Engineer: How does this 67-residue minibinder sit on its target, a DUF2218 domain-containing protein from Pseudomonas?

Target: MQPSRYDAARSRIQAALAPLECHFTNRDSRGTFAFKAIDPQGVIHFESGRIRTAIYCNPTSLHHLLVAARKKLLAQNIELESWDERLTLEMIGQWEKAAKRTRR

Starting binder: SLSPEMREFVRKFQRRLNESPEKFNDEQARLLYRMLAEAAGIPARDEGMSRAEAVREARRLFAALLA

Structure prediction before any mutation:
């Protein structure tokens, strides 16, 4: 199965905010969703609000959202793992090319 | 048995993981493992998998897939 753009967005969000655990809503009828970033004690440190498809389907727009989220968390002295968005996007892109040839 | 495109994917990320394992956070390591497991035709058992375990399993799959 190829991941949907919603699945891909969730994967990118989880990678950007590690080690916080991200909890996602289901998509509503307009395709929007929200997420919260939670520490191991269950404390919510970030809430996104509703994210429209135009935002999370555009790699640059989603990147900007994640940069802003990380800045807010770091300003609150929340420890975050290092984040290399190029690596995630590269893996997904290369996988999609390779998997398309495999799946017919 | 691997297509040329999939072999290239496997070799590329084997090299990346060997050269700079610290650049893969937990989710990236698990993502790579899931992709390699799918390429090998096995179920991905990644729930609760630590970064270290994901890296170890990815390295096993690199060797198996490229053999």
């Amino acid at each position: 199965m190829q991941p949907s753009r919603y699945d891909a967005a969730r994967s990118r969000i989880q990678a950007a905010l590690a080690p916080l655990e991200c909890h996602f809503t289901n998509r509503d009828s307009r395709g929007t969703f929200a997420f919260k970033a939670i520490d191991p004690q269950g404390v919510i440190h970030f809430e996104s609000g509703r994210i429209r498809t135009a935002i999370y389907c555009n790699p640059t727009s989603l990147h900007h959202l994640l940069v802003a989220a990380r800045k807010k968390l770091l300003a609150q002295n929340i420890e975050l793992e290092s984040w290399d968005e190029r690596l995630t996007l590269e893996m997904i892109g290369q996988w999609e090319k390779a998997a398309k040839r495999t799946r017919r | 048995s691997l297509s040329p495109e999939m072999r290239e994917f496997v070799r590329k990320f084997q090299r990346r993981l060997n050269e700079s394992p610290e650049k893969f956070n937990d989710e990236q390591a698990r993502l790579l493992y899931r992709m390699l497991a799918e390429a090998a035709g096995i179920p991905a058992r990644d729930e609760g998998m630590s970064r270290a375990e994901a890296v170890r399993e990815a390295r096993r799959l690199f060797a198996a897939l490229l053999a």

Analyst: Every structure and outcome here is a computed prediction, with no lab measurement behind it. On the binder's first helix, Met6, Phe9 and Phe13 lie along the target helix spanning Glu90 to Ala99, while Lys12 and Arg16 form salt bridges to target Glu90. On its second helix, Leu32, Met35, Glu38 and Ala39 together cover target Met91, Ile92 and Trp95, and Gln28 hydrogen-bonds to the target's Thr88 and Asp84 backbone.

Engineer: Asp26→Lys in the binder: keep or toss, binding-wise?

Analyst: Keep; predicted binding improves greatly. The aspartate, on the second helix, has no stable contact, whereas the lysine's backbone hydrogen-bonds to target Glu81. Binder Asn25 also gains a bond to the backbone of target Ser82. Removing a negative charge may let this region settle against the acidic target loop. This candidate becomes the current lead.

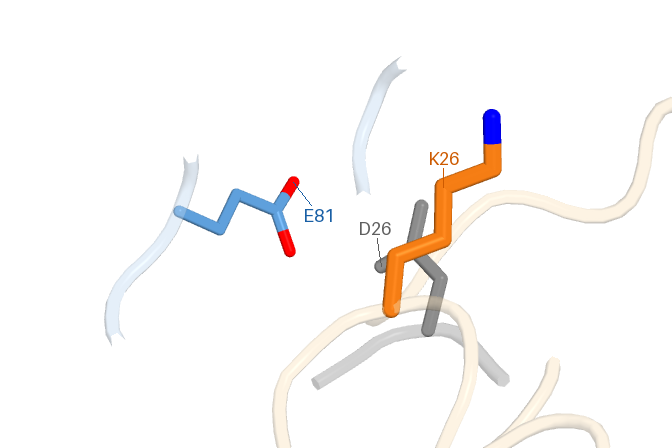
Binder Asp26→Lys beside target Glu81, with the old side chain gray, the new one orange and target residues blue. Only one of the repeated predictions is pictured each time, with dashes for its possible hydrogen bonds; the text counts only contacts that most of the models share.

Engineer: How does Gln28→Val fare compared with the current lead?

Analyst: It is predicted to fare worse. Valine touches target Leu87 but gives up the hydrogen bonds to target Asp84 and Thr88. This second-helix site seems to suit glutamine's combination of a slender shape and a polar tip.

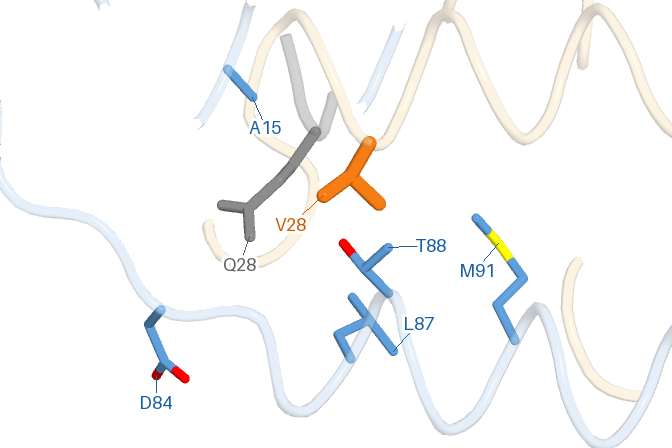
Binder Gln28→Val among target Asp84, Leu87, Thr88 and Met91.

Engineer: If the current lead acquires Leu31→Lys, which direction does binding move?

Analyst: Sharply downward, the prediction says. This second-helix leucine rests on target Ser11, while lysine lies against target Thr88, Met91 and Ile92. Placing a charge in such largely nonpolar surroundings probably costs more than the new packing returns.

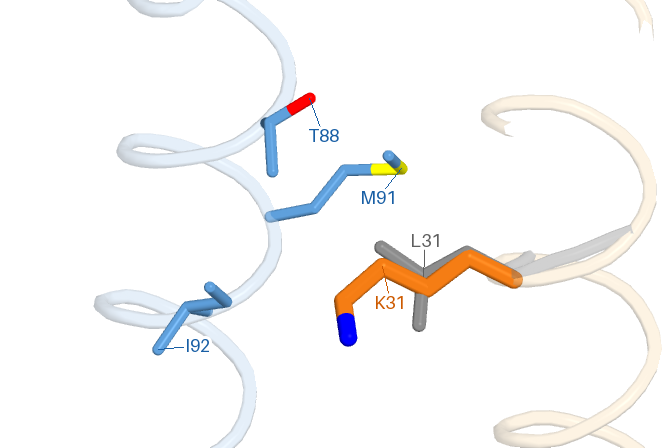
Binder Leu31→Lys near target Thr88, Met91 and Ile92, with the old binder laid onto the new pose.

Engineer: Does the binder bind better with Asn25→Leu + Gln28→Ile?

Analyst: No, it is modelled as worse. Binder Asn25, in the loop before the second helix, bonds to the backbones of target Ala15 and Ser82; leucine holds no lasting contact. Isoleucine rests against target Leu87, Thr88 and Met91 without glutamine's hydrogen bonds, and the pose shifts. Two polar anchors disappear together, so the blame cannot be divided.

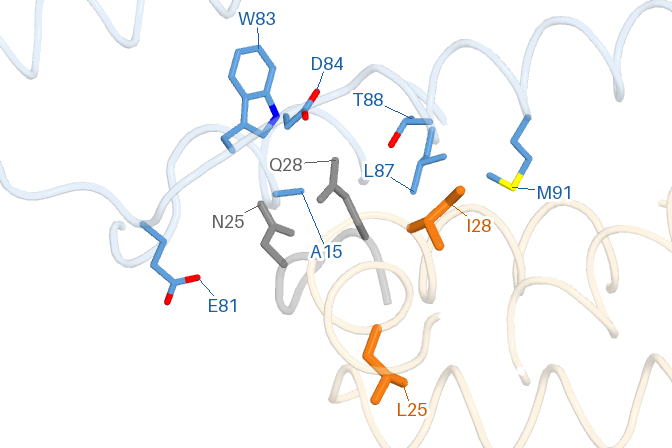
Binder Asn25→Leu + Gln28→Ile with target Ala15, Glu81, Asp84 and Thr88.

Engineer: Phe13→Thr: keep or toss?

Analyst: Toss; computed binding worsens greatly. The first-helix ring spans target Glu90, Met91 and Gln94, and threonine appears too short to reach them. The salt bridge from binder Lys12 to target Glu90 goes too.

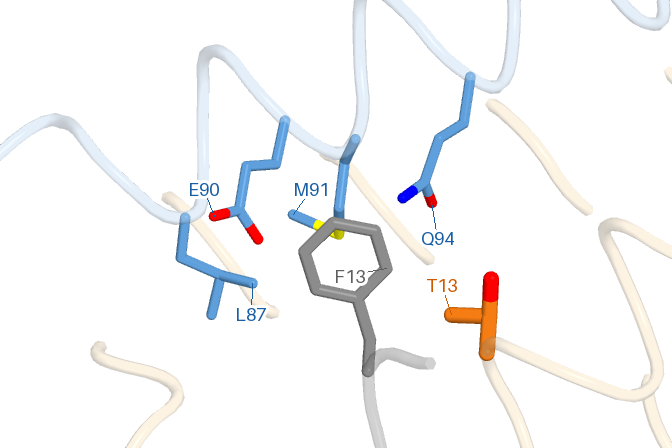
Binder Phe13→Thr facing target Leu87, Glu90, Met91 and Gln94.

Engineer: How does the Met35→Leu candidate fare?

Analyst: Far worse, by prediction. From the second helix, methionine touches target Met91, Ile92 and Trp95, and leucine loses Ile92. Both are hydrophobic, so shape is the likely difference: a flexible, unbranched chain can reach where a branched one cannot.

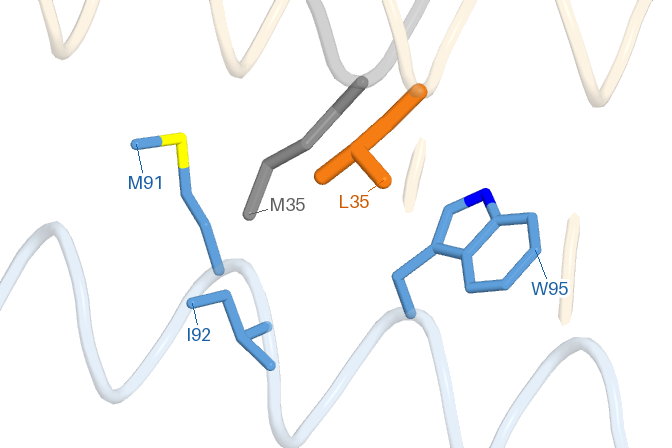
Binder Met35→Leu against target Met91, Ile92 and Trp95.

Engineer: Which way would binding move with Glu27→Gly?

Analyst: Upward, according to the model. The second-helix glutamate lies against target Gln14 and Ala18, but also near the like charge of target Glu21. Glycine only grazes the surface, and binder Lys26 gains a hydrogen bond to the backbone of target Pro19. Relief from repulsion may outweigh the lost packing. This is now the current lead.

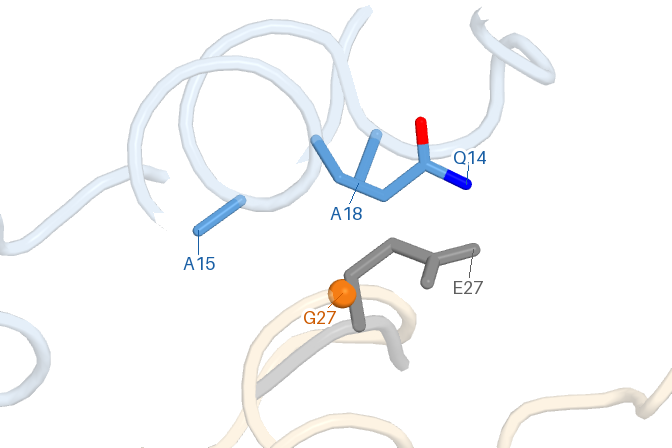
Binder Glu27→Gly beside target Gln14, Ala15 and Ala18.

Engineer: Is binding better with Gln28→Tyr?

Analyst: No, it is predicted to be much worse. Tyrosine still hydrogen-bonds to target Asp84 and Thr88, and trades contact with target Met91 for Ala15. The contacts hardly explain so large a drop, though the rigid ring may fit less comfortably than glutamine.

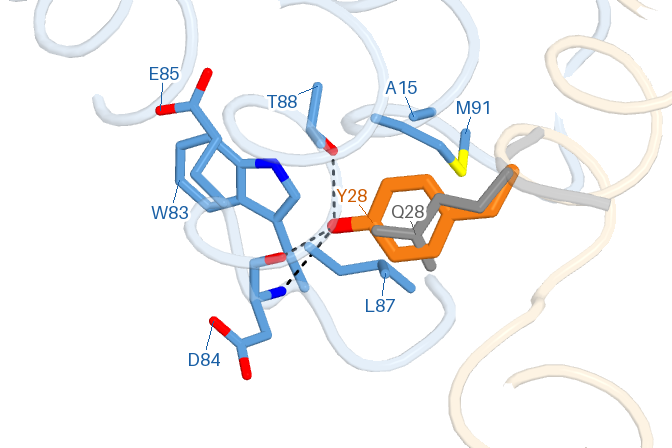
Binder Gln28→Tyr among target Ala15, Asp84, Thr88 and Met91.

Engineer: Keep or toss Leu17→Ile + Lys26→Ser?

Analyst: Keep; expected binding improves. Binder position 17, on the first helix, has no stable target contact either way. Serine gives up lysine's bond to target Pro19 and salt bridge to target Glu21, but holds target Glu81 through both backbone and side chain. The backbone of binder Gly48 now bonds to target Glu21. Serine makes the visible difference, although isoleucine could contribute from within the binder. Both join the current lead.

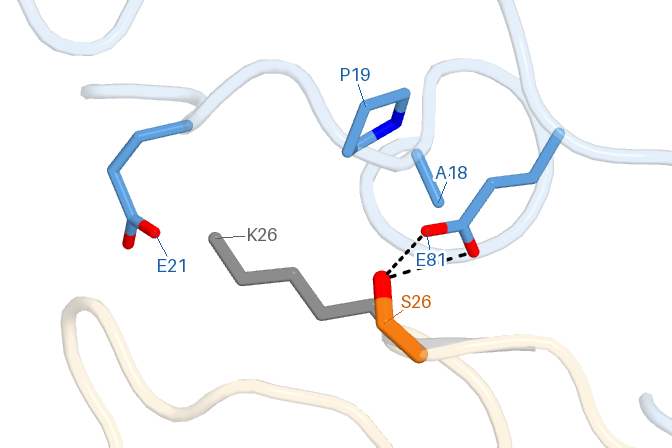
Binder Lys26→Ser with target Ala18, Pro19, Glu21 and Glu81.

Engineer: How does Ser26→Leu compare with that lead?

Analyst: It fares far worse in the prediction. Leucine retains the backbone bond to target Glu81 and touches target Pro19, but has no hydroxyl for the second bond. Binder Gly48 also loses its bond to target Glu21. A small hydrogen-bond donor seems to suit this spot best.

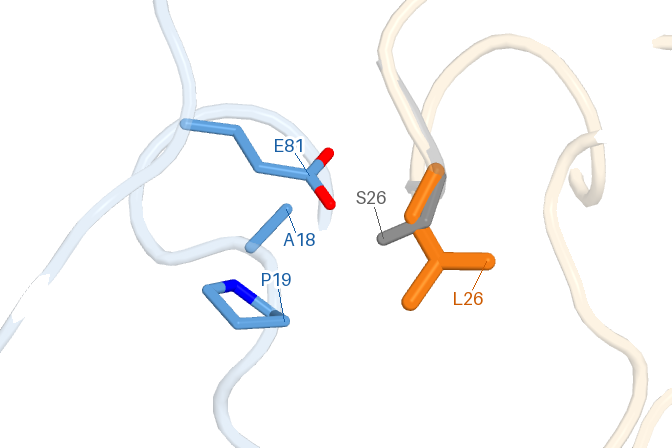
Binder Ser26→Leu near target Ala18, Pro19 and Glu81.

Engineer: Suppose the current lead acquires Ser3→His + Gly48→Tyr. Where does binding go?

Analyst: Downward, as modelled. Both are loop positions. Serine merely brushes target Ala98, while histidine reaches target Arg101 and Thr102. Tyrosine bonds to the target's Pro19 backbone and leans on its Glu21, but that glutamate loses both the glycine's backbone bond and a salt bridge with binder Arg30. Those losses may be the cost, though neither substitution is isolated.

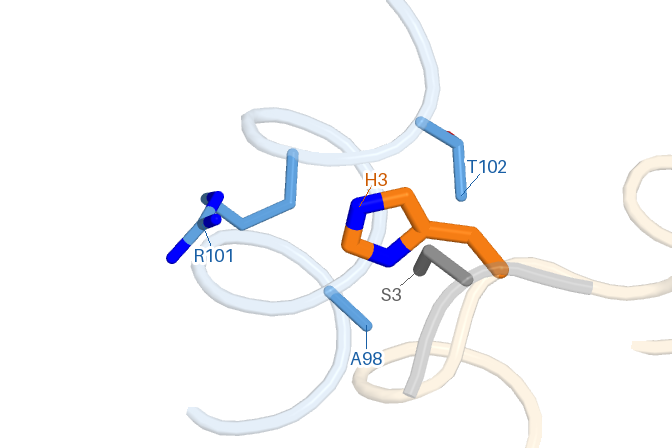
Binder Ser3→His beside target Ala98, Arg101 and Thr102.

Engineer: Does Phe9→Val + Ser26→Glu make it bind better?

Analyst: No, computed binding is far worse. On the first helix, valine touches target Gln94, Trp95 and Ala98 just as phenylalanine does, with less bulk. Glutamate replaces serine's side-chain bond with a negative charge beside target Glu81, and binder Lys12 loses its salt bridge. Repulsion and thinner packing could both contribute.

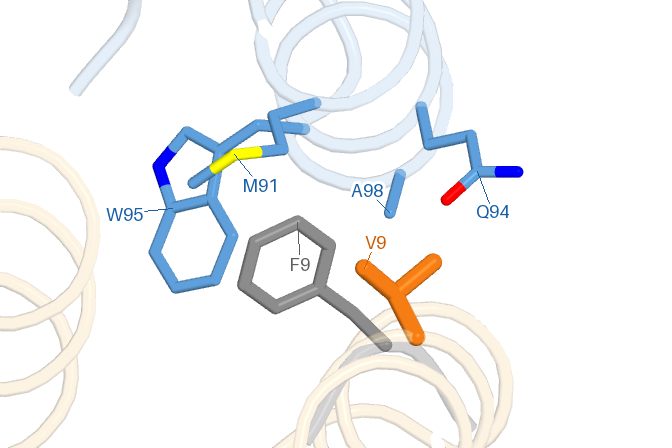
Binder Phe9→Val facing target Met91, Gln94, Trp95 and Ala98.

Engineer: Ser3→Thr + Phe9→Arg: keep or toss?

Analyst: Either; predicted binding is about the same, so the current lead stays. Threonine makes no lasting contact. Arginine keeps the ring's packing partners and adds a hydrogen bond to target Gln94. Elsewhere, the binder gains contacts with target Trp95 and loses some with target Glu90, so the changes may cancel.

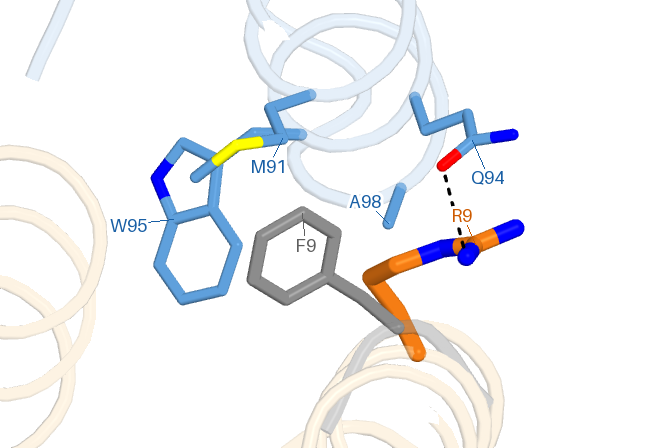
Binder Phe9→Arg with target Met91, Gln94, Trp95 and Ala98.

Engineer: How does the Gly48→Asn candidate fare?

Analyst: It is expected to fare worse. The backbone bond to target Glu21 disappears, and asparagine only skims that residue. Glycine can adopt backbone angles that other residues find difficult, which may explain why tyrosine loses the same bond.

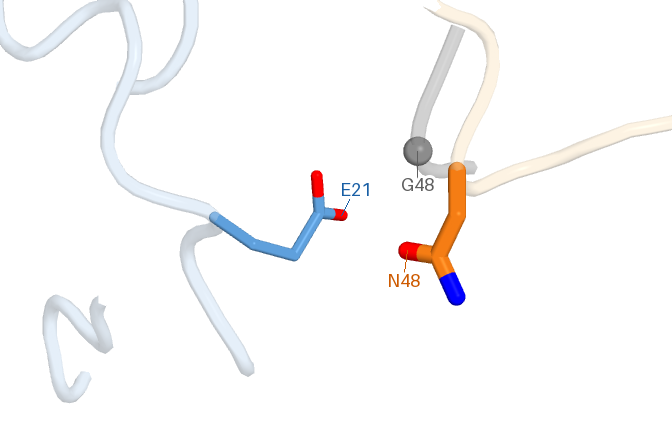
Binder Gly48→Asn next to target Glu21.

Engineer: With Arg11→Glu + Glu38→Ala, which direction does binding move?

Analyst: Probably nowhere; the prediction stays flat and neither is carried forward. Binder position 11, on the first helix, has no steady partner on the target with either charge. On the second helix, alanine still touches target Trp95, suggesting that glutamate's acidic tip adds little.

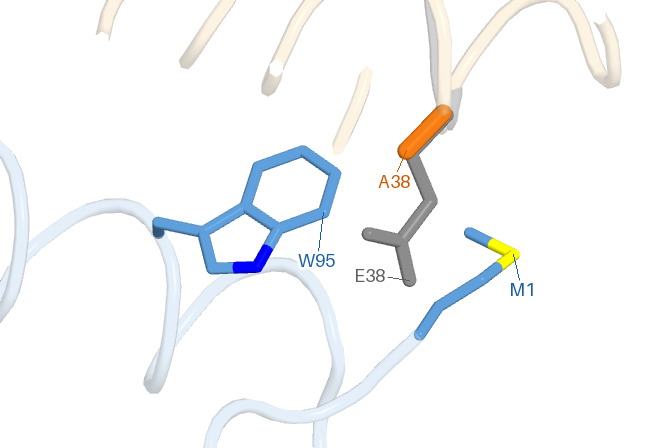
Binder Glu38→Ala near target Met1 and Trp95.

Engineer: Does the binder do better with Glu38→Trp?

Analyst: No, modelled binding is about the same. Tryptophan keeps target Trp95 and adds target Met1, Ala99 and Arg103, while binder Ala39 loses its contact with target Trp95. The wider footprint brings no evident benefit, and the current lead stands.

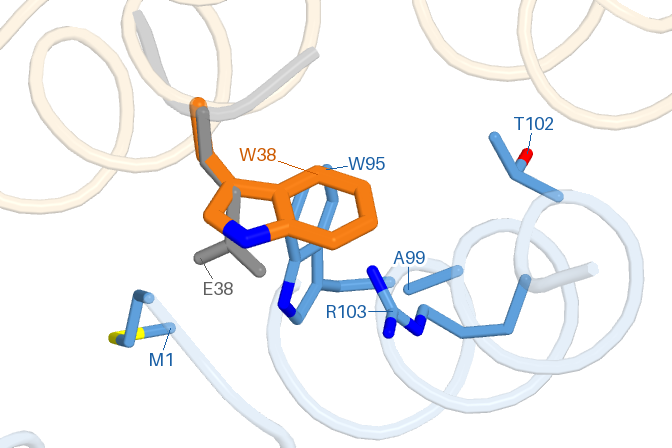
Binder Glu38→Trp among target Met1, Trp95, Ala99 and Arg103.

Engineer: And Glu38→Val, keep or toss?

Analyst: Either; computed binding is essentially unaffected, so glutamate remains. Valine rests on target Trp95 as glutamate does. This position appears indifferent to the sizes and charges tried.

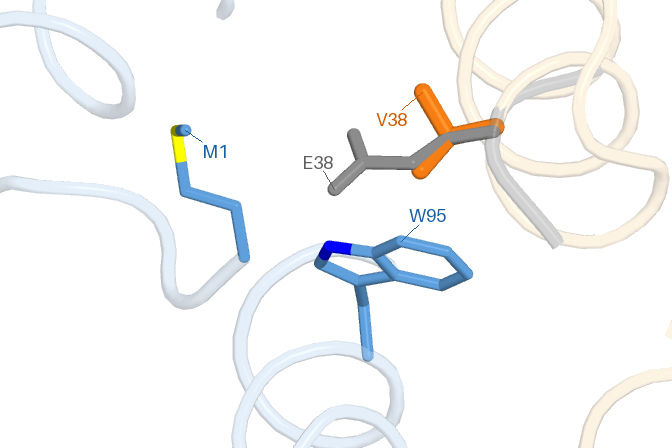
Binder Glu38→Val beside target Met1 and Trp95.

Engineer: How does Glu5→Asp + Phe13→Trp fare against the current lead?

Analyst: About equally, by prediction, and the lead is unchanged. Aspartate preserves the first-helix contact with target Ala98. Tryptophan covers phenylalanine's partners, reaches target Leu87 and hydrogen-bonds to target Gln94, while binder Gln28 loses touch with that leucine. A larger ring seems tolerated, at least in this pairing.

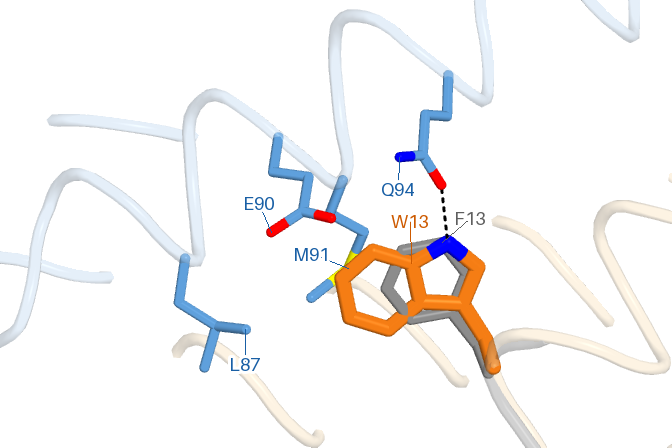
Binder Phe13→Trp facing target Leu87, Glu90, Met91 and Gln94.

Engineer: Which design ranks best overall?

Analyst: The one carrying Leu17→Ile + Asp26→Ser + Glu27→Gly relative to the start. Its predicted binding is far better than the starting design's, and its interface is modelled with confidence.

Final binder: SLSPEMREFVRKFQRRINESPEKFNSGQARLLYRMLAEAAGIPARDEGMSRAEAVREARRLFAALLA

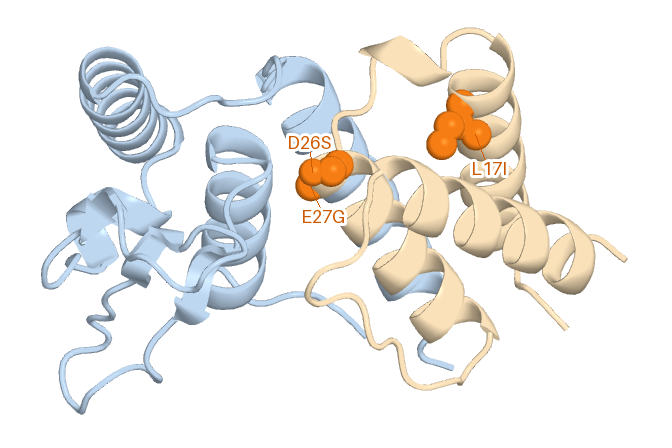
The whole final complex, with the target pale blue, the binder pale orange and side chains that differ from the start as orange spheres.

Engineer: What does this target want from a binder?

Analyst: The predictions favor well-fitted hydrophobic packing along the target helix bearing Met91, Ile92 and Trp95. On the binder, that means an aromatic ring at 13, methionine at 35 and leucine in preference to lysine at 31, with Lys12 and Arg16 alongside to pair with target Glu90.

Around the target's loops, they favor precise polar contacts: binder Gln28 for target Asp84 and Thr88, serine at 26 for target Glu81, and glycine at 48 for target Glu21. Binder Asn25 probably belongs here too, though it changes only in a pair. At binder position 27, glycine is preferred to glutamate.

They disfavor acidic side chains near target Glu21 and Glu81, hydrophobic replacements for the polar anchors, and a small residue at binder position 13. Binder position 38 accepts varied side chains without predicted gain, so extra contact alone is no reason to keep a substitution.